# Editing a minibinder against a DUF2958 protein

The target is a DUF2958 domain-containing protein from Campylobacterota.

Target sequence: MSKLIPQTLRSNIPDLCETEGSTNPLCHVKLFTPDSNWTWFIIEFSKADAKTCYGYVQGMDSELGYFTLEELESIHGPLGLAIERDISFTPTPLAQIKKDEHESR

Starting binder: SRAEDLAMVKPKEESRDTFIALAKRAAAAPEGEQPGILDQLIEIARRFRGPLRGLFYLSMEQYGVPSRLVQEFHDALQ

Predicted complex (target, then binder):
């Protein structure tokens, strides 16, 4: 059971590969480590397995990639804190996420 | 490609238990034993493209691998 992507949000998130070919897809969910500096922006979520995500990952590097909710739920930071969802995040184009990242560096 | 990366999700999940066990060993090992364990961590991660490596870094942090080793891990994978 994953609390990171509430059921009410899942229907609005594209299935895996539905945004393939888009140069600027929406990021629908922001997940983050409260006691470290990692962020996941979810672009696609698998309807088939309710587990696999495609998104933009900010950490050691910033890259698009696949990850699973199961992996994220298993992670705790150095102070023992679990990954959390940013409840104030609204769907935001990937290009804007990258622009905001660049300007805060 | 996205298709290649998607095909690697399950193999990555299967590698995580081995990686976590090695990370725990690295965090507990005397400094003299750490380079050999680091080499094994690097070998696992090299099987995957950069976008698939993120949670290996967090596993190292979660299990207390010294930041020096995490930086060496990162440098080796560049």
């Amino acid at each position: 059971m994953s609390k990171l992507i509430p059921q009410t949000l899942r229907s609005n998130i594209p299935d895996l590969c539905e945004t393939e070919g888009s140069t600027n897809p929406l990021c629908h969910v922001k997940l983050f480590t409260p006691d470290s500096n990692w962020t996941w922006f979810i672009i696609e979520f698998s309807k088939a397995d309710a587990k696999t995500c495609y998104g933009y990952v900010q950490g050691m590097d910033s890259e698009l990639g696949y990850f699973t909710l199961e992996e994220l739920e298993s992670i705790h930071g150095p102070l023992g804190l679990a990954i959390e969802r940013d409840i104030s995040f609204t769907p935001t184009p990937l290009a804007q996420i990258k622009k905001d990242e660049h300007e805060s560096r | 490609s996205r298709a290649e990366d998607l095909a690697m999700v399950k193999p990555k999940e299967e590698s995580r238990d081995t990686f976590i066990a090695l990370a725990k060993r690295a965090a507990a090992a005397p400094e003299g034993e750490q380079p050999g364990i680091l080499d094994q961590l690097i070998e696992i991660a090299r099987r995957f493209r950069g976008p698939l490596r993120g949670l290996f870094y967090l596993s190292m942090e979660q299990y207390g691998v010294p930041s020096r080793l995490v930086q060496e891990f990162h440098d080796a994978l560049q």

Every structure and outcome here comes from computational prediction, with nothing measured in a lab.

## Helices 1 and 3 around the target's Tyr66 and Ile75

What happens when the binder takes three edits at once: Arg2 to Lys, Gly54 to Ala and Leu58 to Arg? Arg2, in helix 1, forms a salt bridge with target Glu44, hydrogen-bonds to Tyr66 and lies against Glu20 and Tyr54. In helix 3, Gly54 grazes target Trp38, while Leu58 nestles against Trp38, Trp40 and Ile75.

Predicted affinity decreases sharply, and the binder can no longer be placed reliably. Forcing a charge into Leu58's hydrophobic site is a plausible cause, but the edits cannot be judged separately.

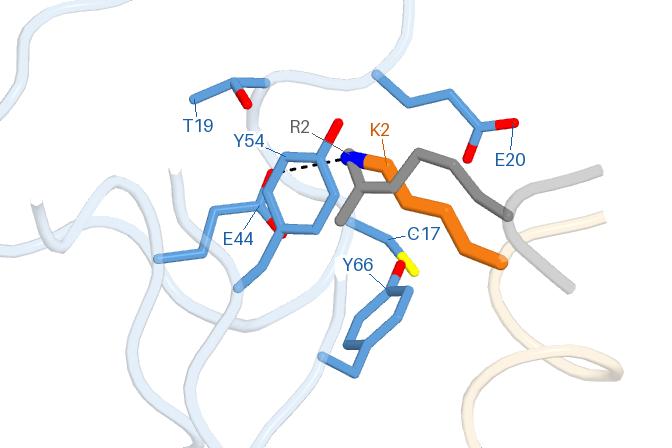
Binder Arg2 (gray) to Lys (orange), with target residues including Glu20, Glu44, Tyr54 and Tyr66 in blue. In every panel, a dashed line is a polar contact in that particular model; the text counts only contacts that most of the models share.

Does changing binder Leu52 to Ile matter, given that this helix 3 leucine only brushes target Tyr66? It does: predicted affinity decreases. Isoleucine touches Tyr66 just as lightly, but binder Leu55 loses target Leu72, and hydrogen bonds to target Thr68 and His76 disappear. Branching closer to the backbone may shift how the helix sits.

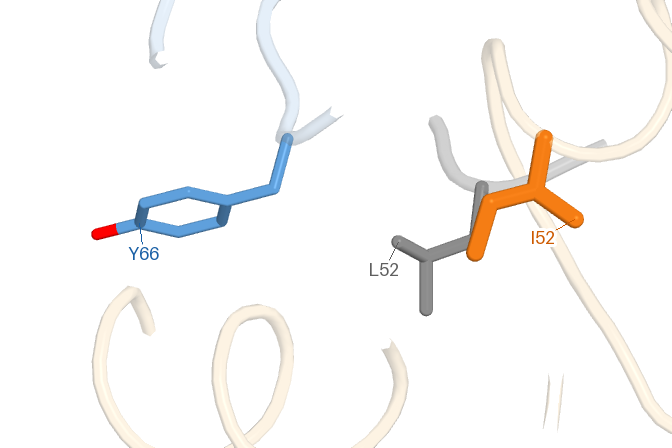
Binder Leu52 to Ile, beside target Tyr66.

What about binder Leu55 to Tyr, where the helix 3 leucine rests against target Trp40, Glu71 and Leu72? The result is a large decrease in predicted affinity. Tyrosine keeps Glu71 but trades Trp40 and Leu72 for Ser74 and Ile75, and binder Lys12 loses its salt bridge to Glu71. The ring probably fits poorly in the space leucine fills.

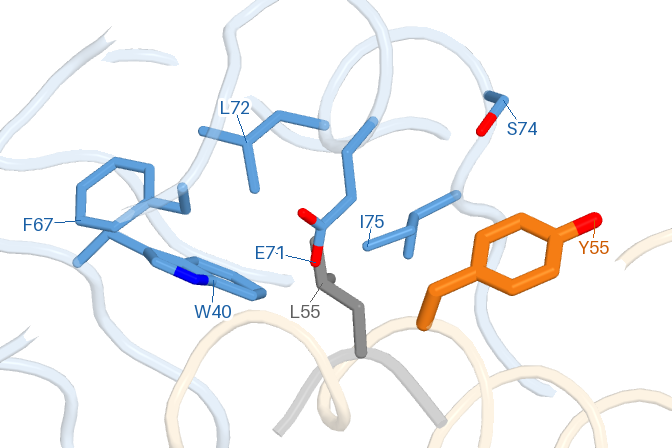
Binder Leu55 to Tyr, with target Trp40, Glu71, Leu72, Ser74 and Ile75.

Back at the light contact with target Tyr66, how does binder Leu52 to Lys fare? Predicted affinity falls steeply. The new lysine forms a salt bridge with target Glu71, while binder Lys12 loses its own, so one ion pair seems merely to replace another. With both substitutes faring poorly, leucine's shape may matter more than its slight target contact suggests.

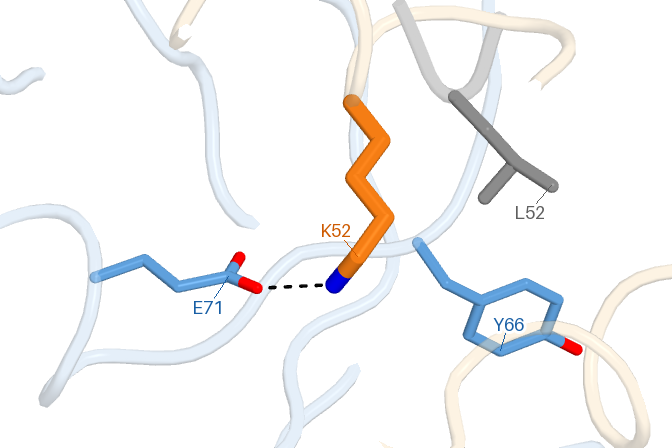
Binder Leu52 to Lys, with target Tyr66 and Glu71.

What comes of combining Asp5 to Phe, Val9 to Ala and Leu55 to Met in the binder? Asp5 and Val9 lean on target Tyr66 from helix 1, and Leu55 meets target Trp40, Glu71 and Leu72.

Together they greatly decrease predicted affinity. Phe5 reaches target Thr52 as well as Tyr66, Ala9 makes no lasting contact, and Met55 exchanges leucine's partners for target Ile75. Lost packing at positions 9 and 55 could be responsible, though neither edit is tested alone.

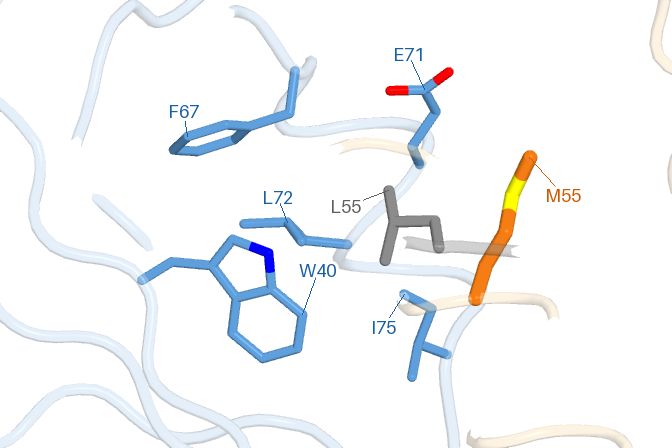
Binder Leu55 to Met, with target Trp40, Glu71, Leu72 and Ile75.

How does helix 3 respond to binder Gln62 to Tyr? The glutamine touches target Ile75 and His76, hydrogen-bonding to the histidine's backbone. Predicted affinity is about unchanged, and the edit is not kept. Tyrosine lies against target His76 and Gly80, while binder Glu61 loses target Pro78, which suggests a roughly even exchange.

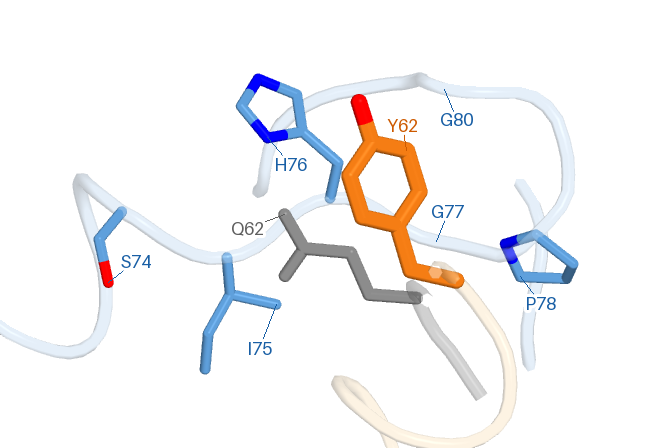
Binder Gln62 to Tyr, with target Ile75, His76, Pro78 and Gly80.

## Along helix 1

What does one carbon fewer do, in binder Leu6 to Val? The leucine sits against target Leu16 and Tyr66. Predicted affinity decreases dramatically, leaving no dependable binding arrangement to inspect. Valine may be too short to reach both partners, and it is also less comfortable in a helix. The starting design remains the running best.

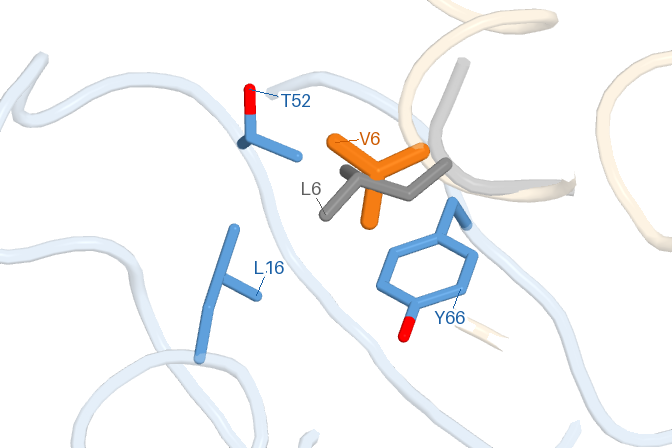
Binder Leu6 to Val, with target Leu16, Thr52 and Tyr66.

And binder Lys12 to Tyr, which replaces a lysine salt-bridged to target Glu71? Predicted affinity increases, making this the running best. Tyrosine both lies against Glu71 and hydrogen-bonds to it. Binder Arg16 gives up its hydrogen bond to target Ser74 and takes over the salt bridge, and binder Pro51 gains contact with target Phe67. The likely benefit is added packing while Glu71 still has a positive partner.

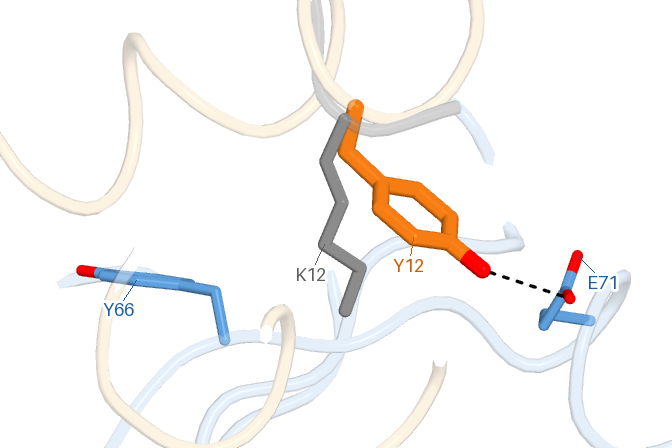
Binder Lys12 to Tyr, with target Tyr66 and Glu71.

With Tyr12 in place, what follows from binder Arg2 to Val, Glu13 to Gln and Arg16 to Leu? Arg2 engages target Glu20, Glu44, Tyr54 and Tyr66. Glu13 pairs with target Lys51 but sits near the like-charged Glu70, and Arg16 pairs with target Glu71.

A large drop in predicted affinity follows. Val2 only skims target Cys17 and Tyr66, Gln13 and Leu16 both rest on target Glu71, and Tyr12 loses its hydrogen bond. Removing the salt bridges and Arg2's network probably outweighs any relief from repulsion, although each edit's share is unknown.

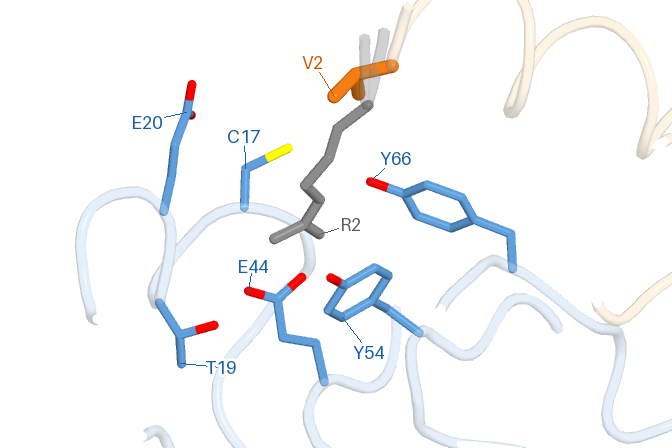
Binder Arg2 to Val, with target Cys17, Glu20, Glu44, Tyr54 and Tyr66.

## Helix 3 and its neighbour, helix 4

What is the effect of binder Pro51 to Ala? In the running best, this helix 3 proline fits against target Val57, Glu63, Leu64, Gly65 and Phe67. The edit decreases predicted affinity. Of those partners, alanine keeps only Val57 and Gly65. New hydrogen bonds form elsewhere, to target Glu63, Ser36 and Trp38, but apparently cannot make up for the ring's broad contact.

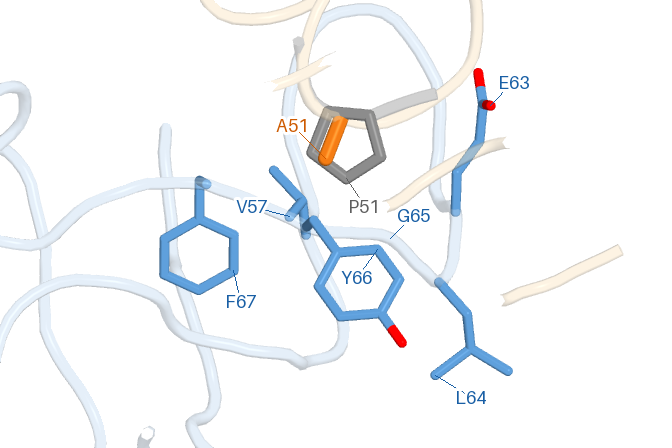
Binder Pro51 to Ala, with target Val57 and the stretch from Glu63 to Phe67.

Farther along helix 3, where a serine hardly reaches target Glu71, what does binder Ser59 to Arg do? It brings an increase in predicted affinity and joins Tyr12 in the running best. Arginine forms a salt bridge with target Glu71 and a hydrogen bond with Ser74. Binder Arg16 also gains a salt bridge with target Glu70, and binder Glu61 picks up target Ser36 and Pro78. A long, positive side chain seems well suited to this acidic target helix.

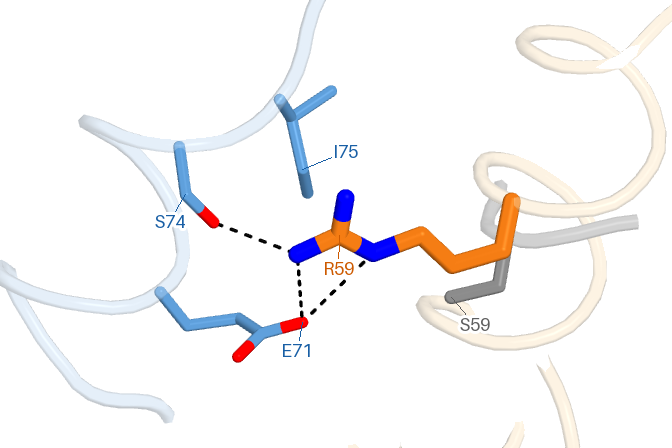
Binder Ser59 to Arg, with target Glu71, Ser74 and Ile75.

Does binder Val70 to Ile make a difference, at a helix 4 position with no stable target contact? Predicted affinity holds about level, so valine stays. Isoleucine finds no lasting partner either, which probably explains the result, although binder Glu61 does lose contact with target Pro78.

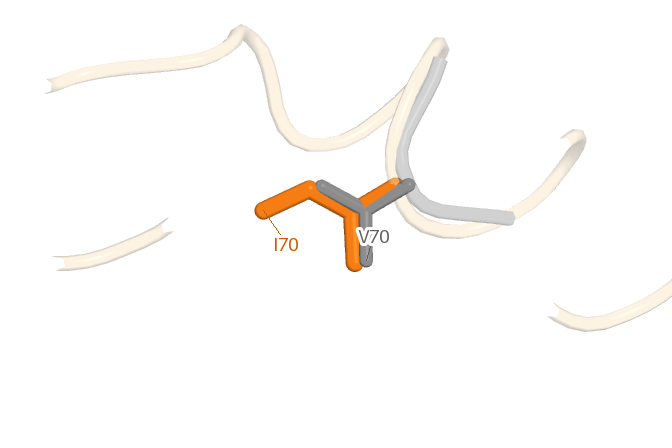
Binder Val70 to Ile, with no target residue near enough to be drawn.

What if binder Val70 to Ile comes with Ser15 to Lys in helix 1 and Phe73 to Val in helix 4? None of the old residues touches the target consistently.

Predicted affinity increases, and all three edits enter the running best. Ile70 now meets target Met60, while Lys15 and Val73 have no steady target partner. Binder Arg59 gains contact with target Ile75, and binder Glu61 and His74 hydrogen-bond to target Trp38 and Asp61, respectively. Since Ile70 alone makes little difference, the combination may let the helices settle differently against the target.

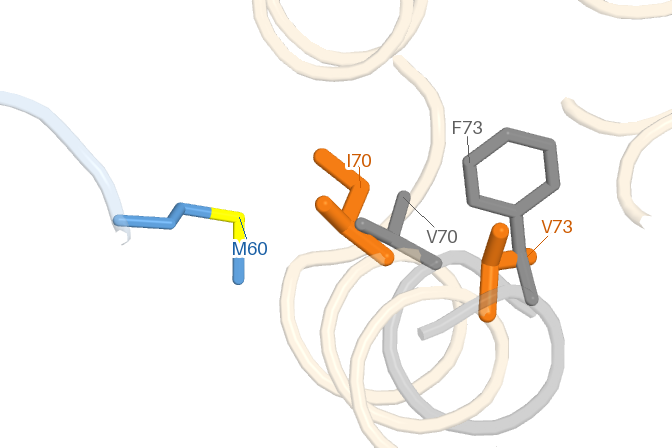
Binder Val70 to Ile and Phe73 to Val, with target Met60.

## Beside the target's Glu71, Glu63 and His76

What happens with binder Tyr12 to Phe, which removes the hydroxyl that hydrogen-bonds to target Glu71? There is no appreciable change in predicted affinity, and tyrosine is retained. Phenylalanine still lies against Glu71, suggesting that the ring contributes more than the hydrogen bond.

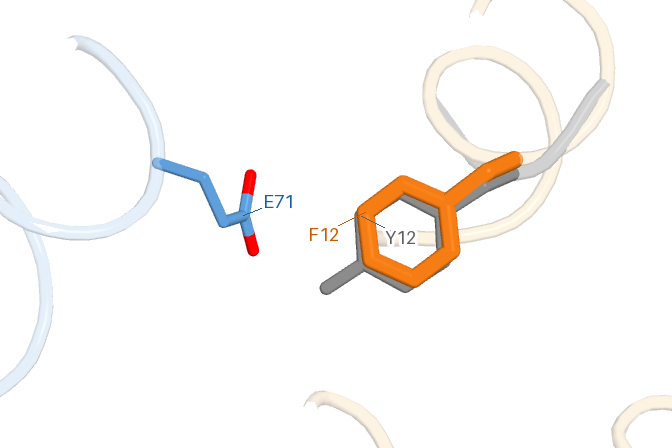
Binder Tyr12 to Phe, beside target Glu71.

In the loop before helix 3, how does binder Gly50 to Lys turn out? The glycine makes only glancing contact with target Glu63. Predicted affinity decreases, so glycine stays. Lysine rests against Glu63 without forming a salt bridge, while binder Leu6, Pro51 and Arg59 lose target Leu16, Glu63 and Ile75, respectively. Glycine may allow a backbone shape that helps seat the rest of the interface.

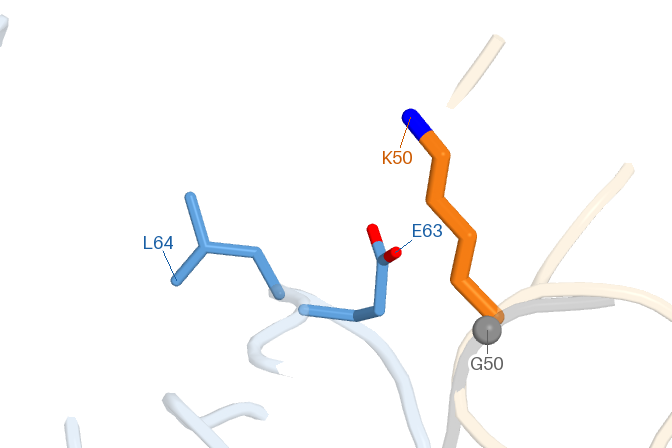
Binder Gly50 to Lys, with target Glu63 and Leu64.

What does trimming binder Gln62 to Ala do, now that the glutamine simply leans on target His76? Predicted affinity scarcely moves, and the running best keeps glutamine. Alanine just brushes target His76, Gly77 and Pro78, and binder Glu61 loses its hydrogen bond to target Trp38. With both tyrosine and alanine tolerated, this side chain appears to contribute little.

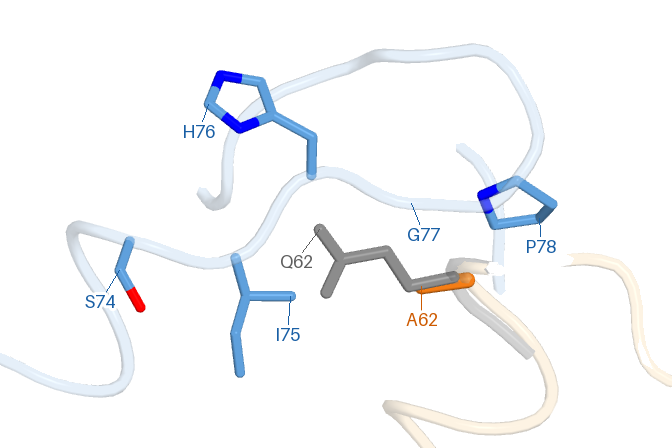
Binder Gln62 to Ala, with target residues Ser74 through Pro78.

## The whole interface

The best design overall carries Lys12 to Tyr, Ser15 to Lys, Ser59 to Arg, Val70 to Ile and Phe73 to Val. Its predicted affinity is far higher than the starting binder's, and its interface is modelled with confidence.

Final binder: SRAEDLAMVKPYEEKRDTFIALAKRAAAAPEGEQPGILDQLIEIARRFRGPLRGLFYLRMEQYGVPSRLIQEVHDALQ

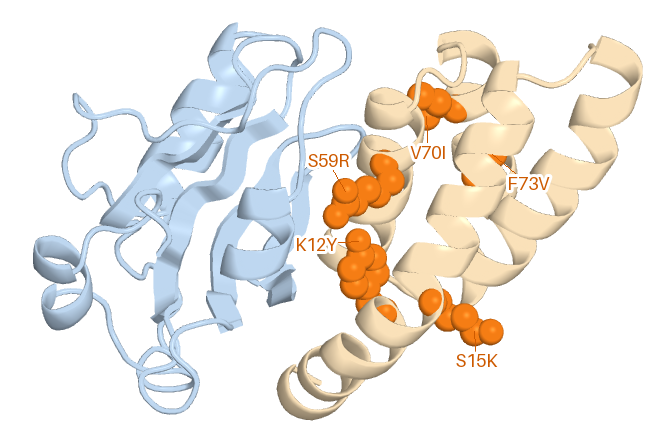
The final complex, with the target in pale blue, the binder in pale orange and the changed side chains as orange spheres.

The predictions favor a binder that combines closely fitted hydrophobic side chains with positive charge facing the target's glutamates. On helix 1, that means Leu6 against target Leu16 and Tyr66, and an aromatic ring at position 12 against target Glu71. Binder Arg2 and Arg16, paired with target Glu44 and Glu71, also look worth keeping, though they are only changed alongside other edits.

On helix 3, the predictions favor Pro51 against the target's strands, leucines at 52 and 55, and Arg59 reaching target Glu71 and Ser74. Position 58 probably needs to stay hydrophobic for target Trp38, Trp40 and Ile75. Binder Ile70, against target Met60, is favored as part of a set with Lys15 and Val73, while position 62 accepts both large and small side chains.

The models argue against shortening binder Leu6, replacing Gly50, Pro51 or Leu52, or putting tyrosine at 55. Even a new salt bridge can come with lower predicted affinity when it displaces one the binder already has.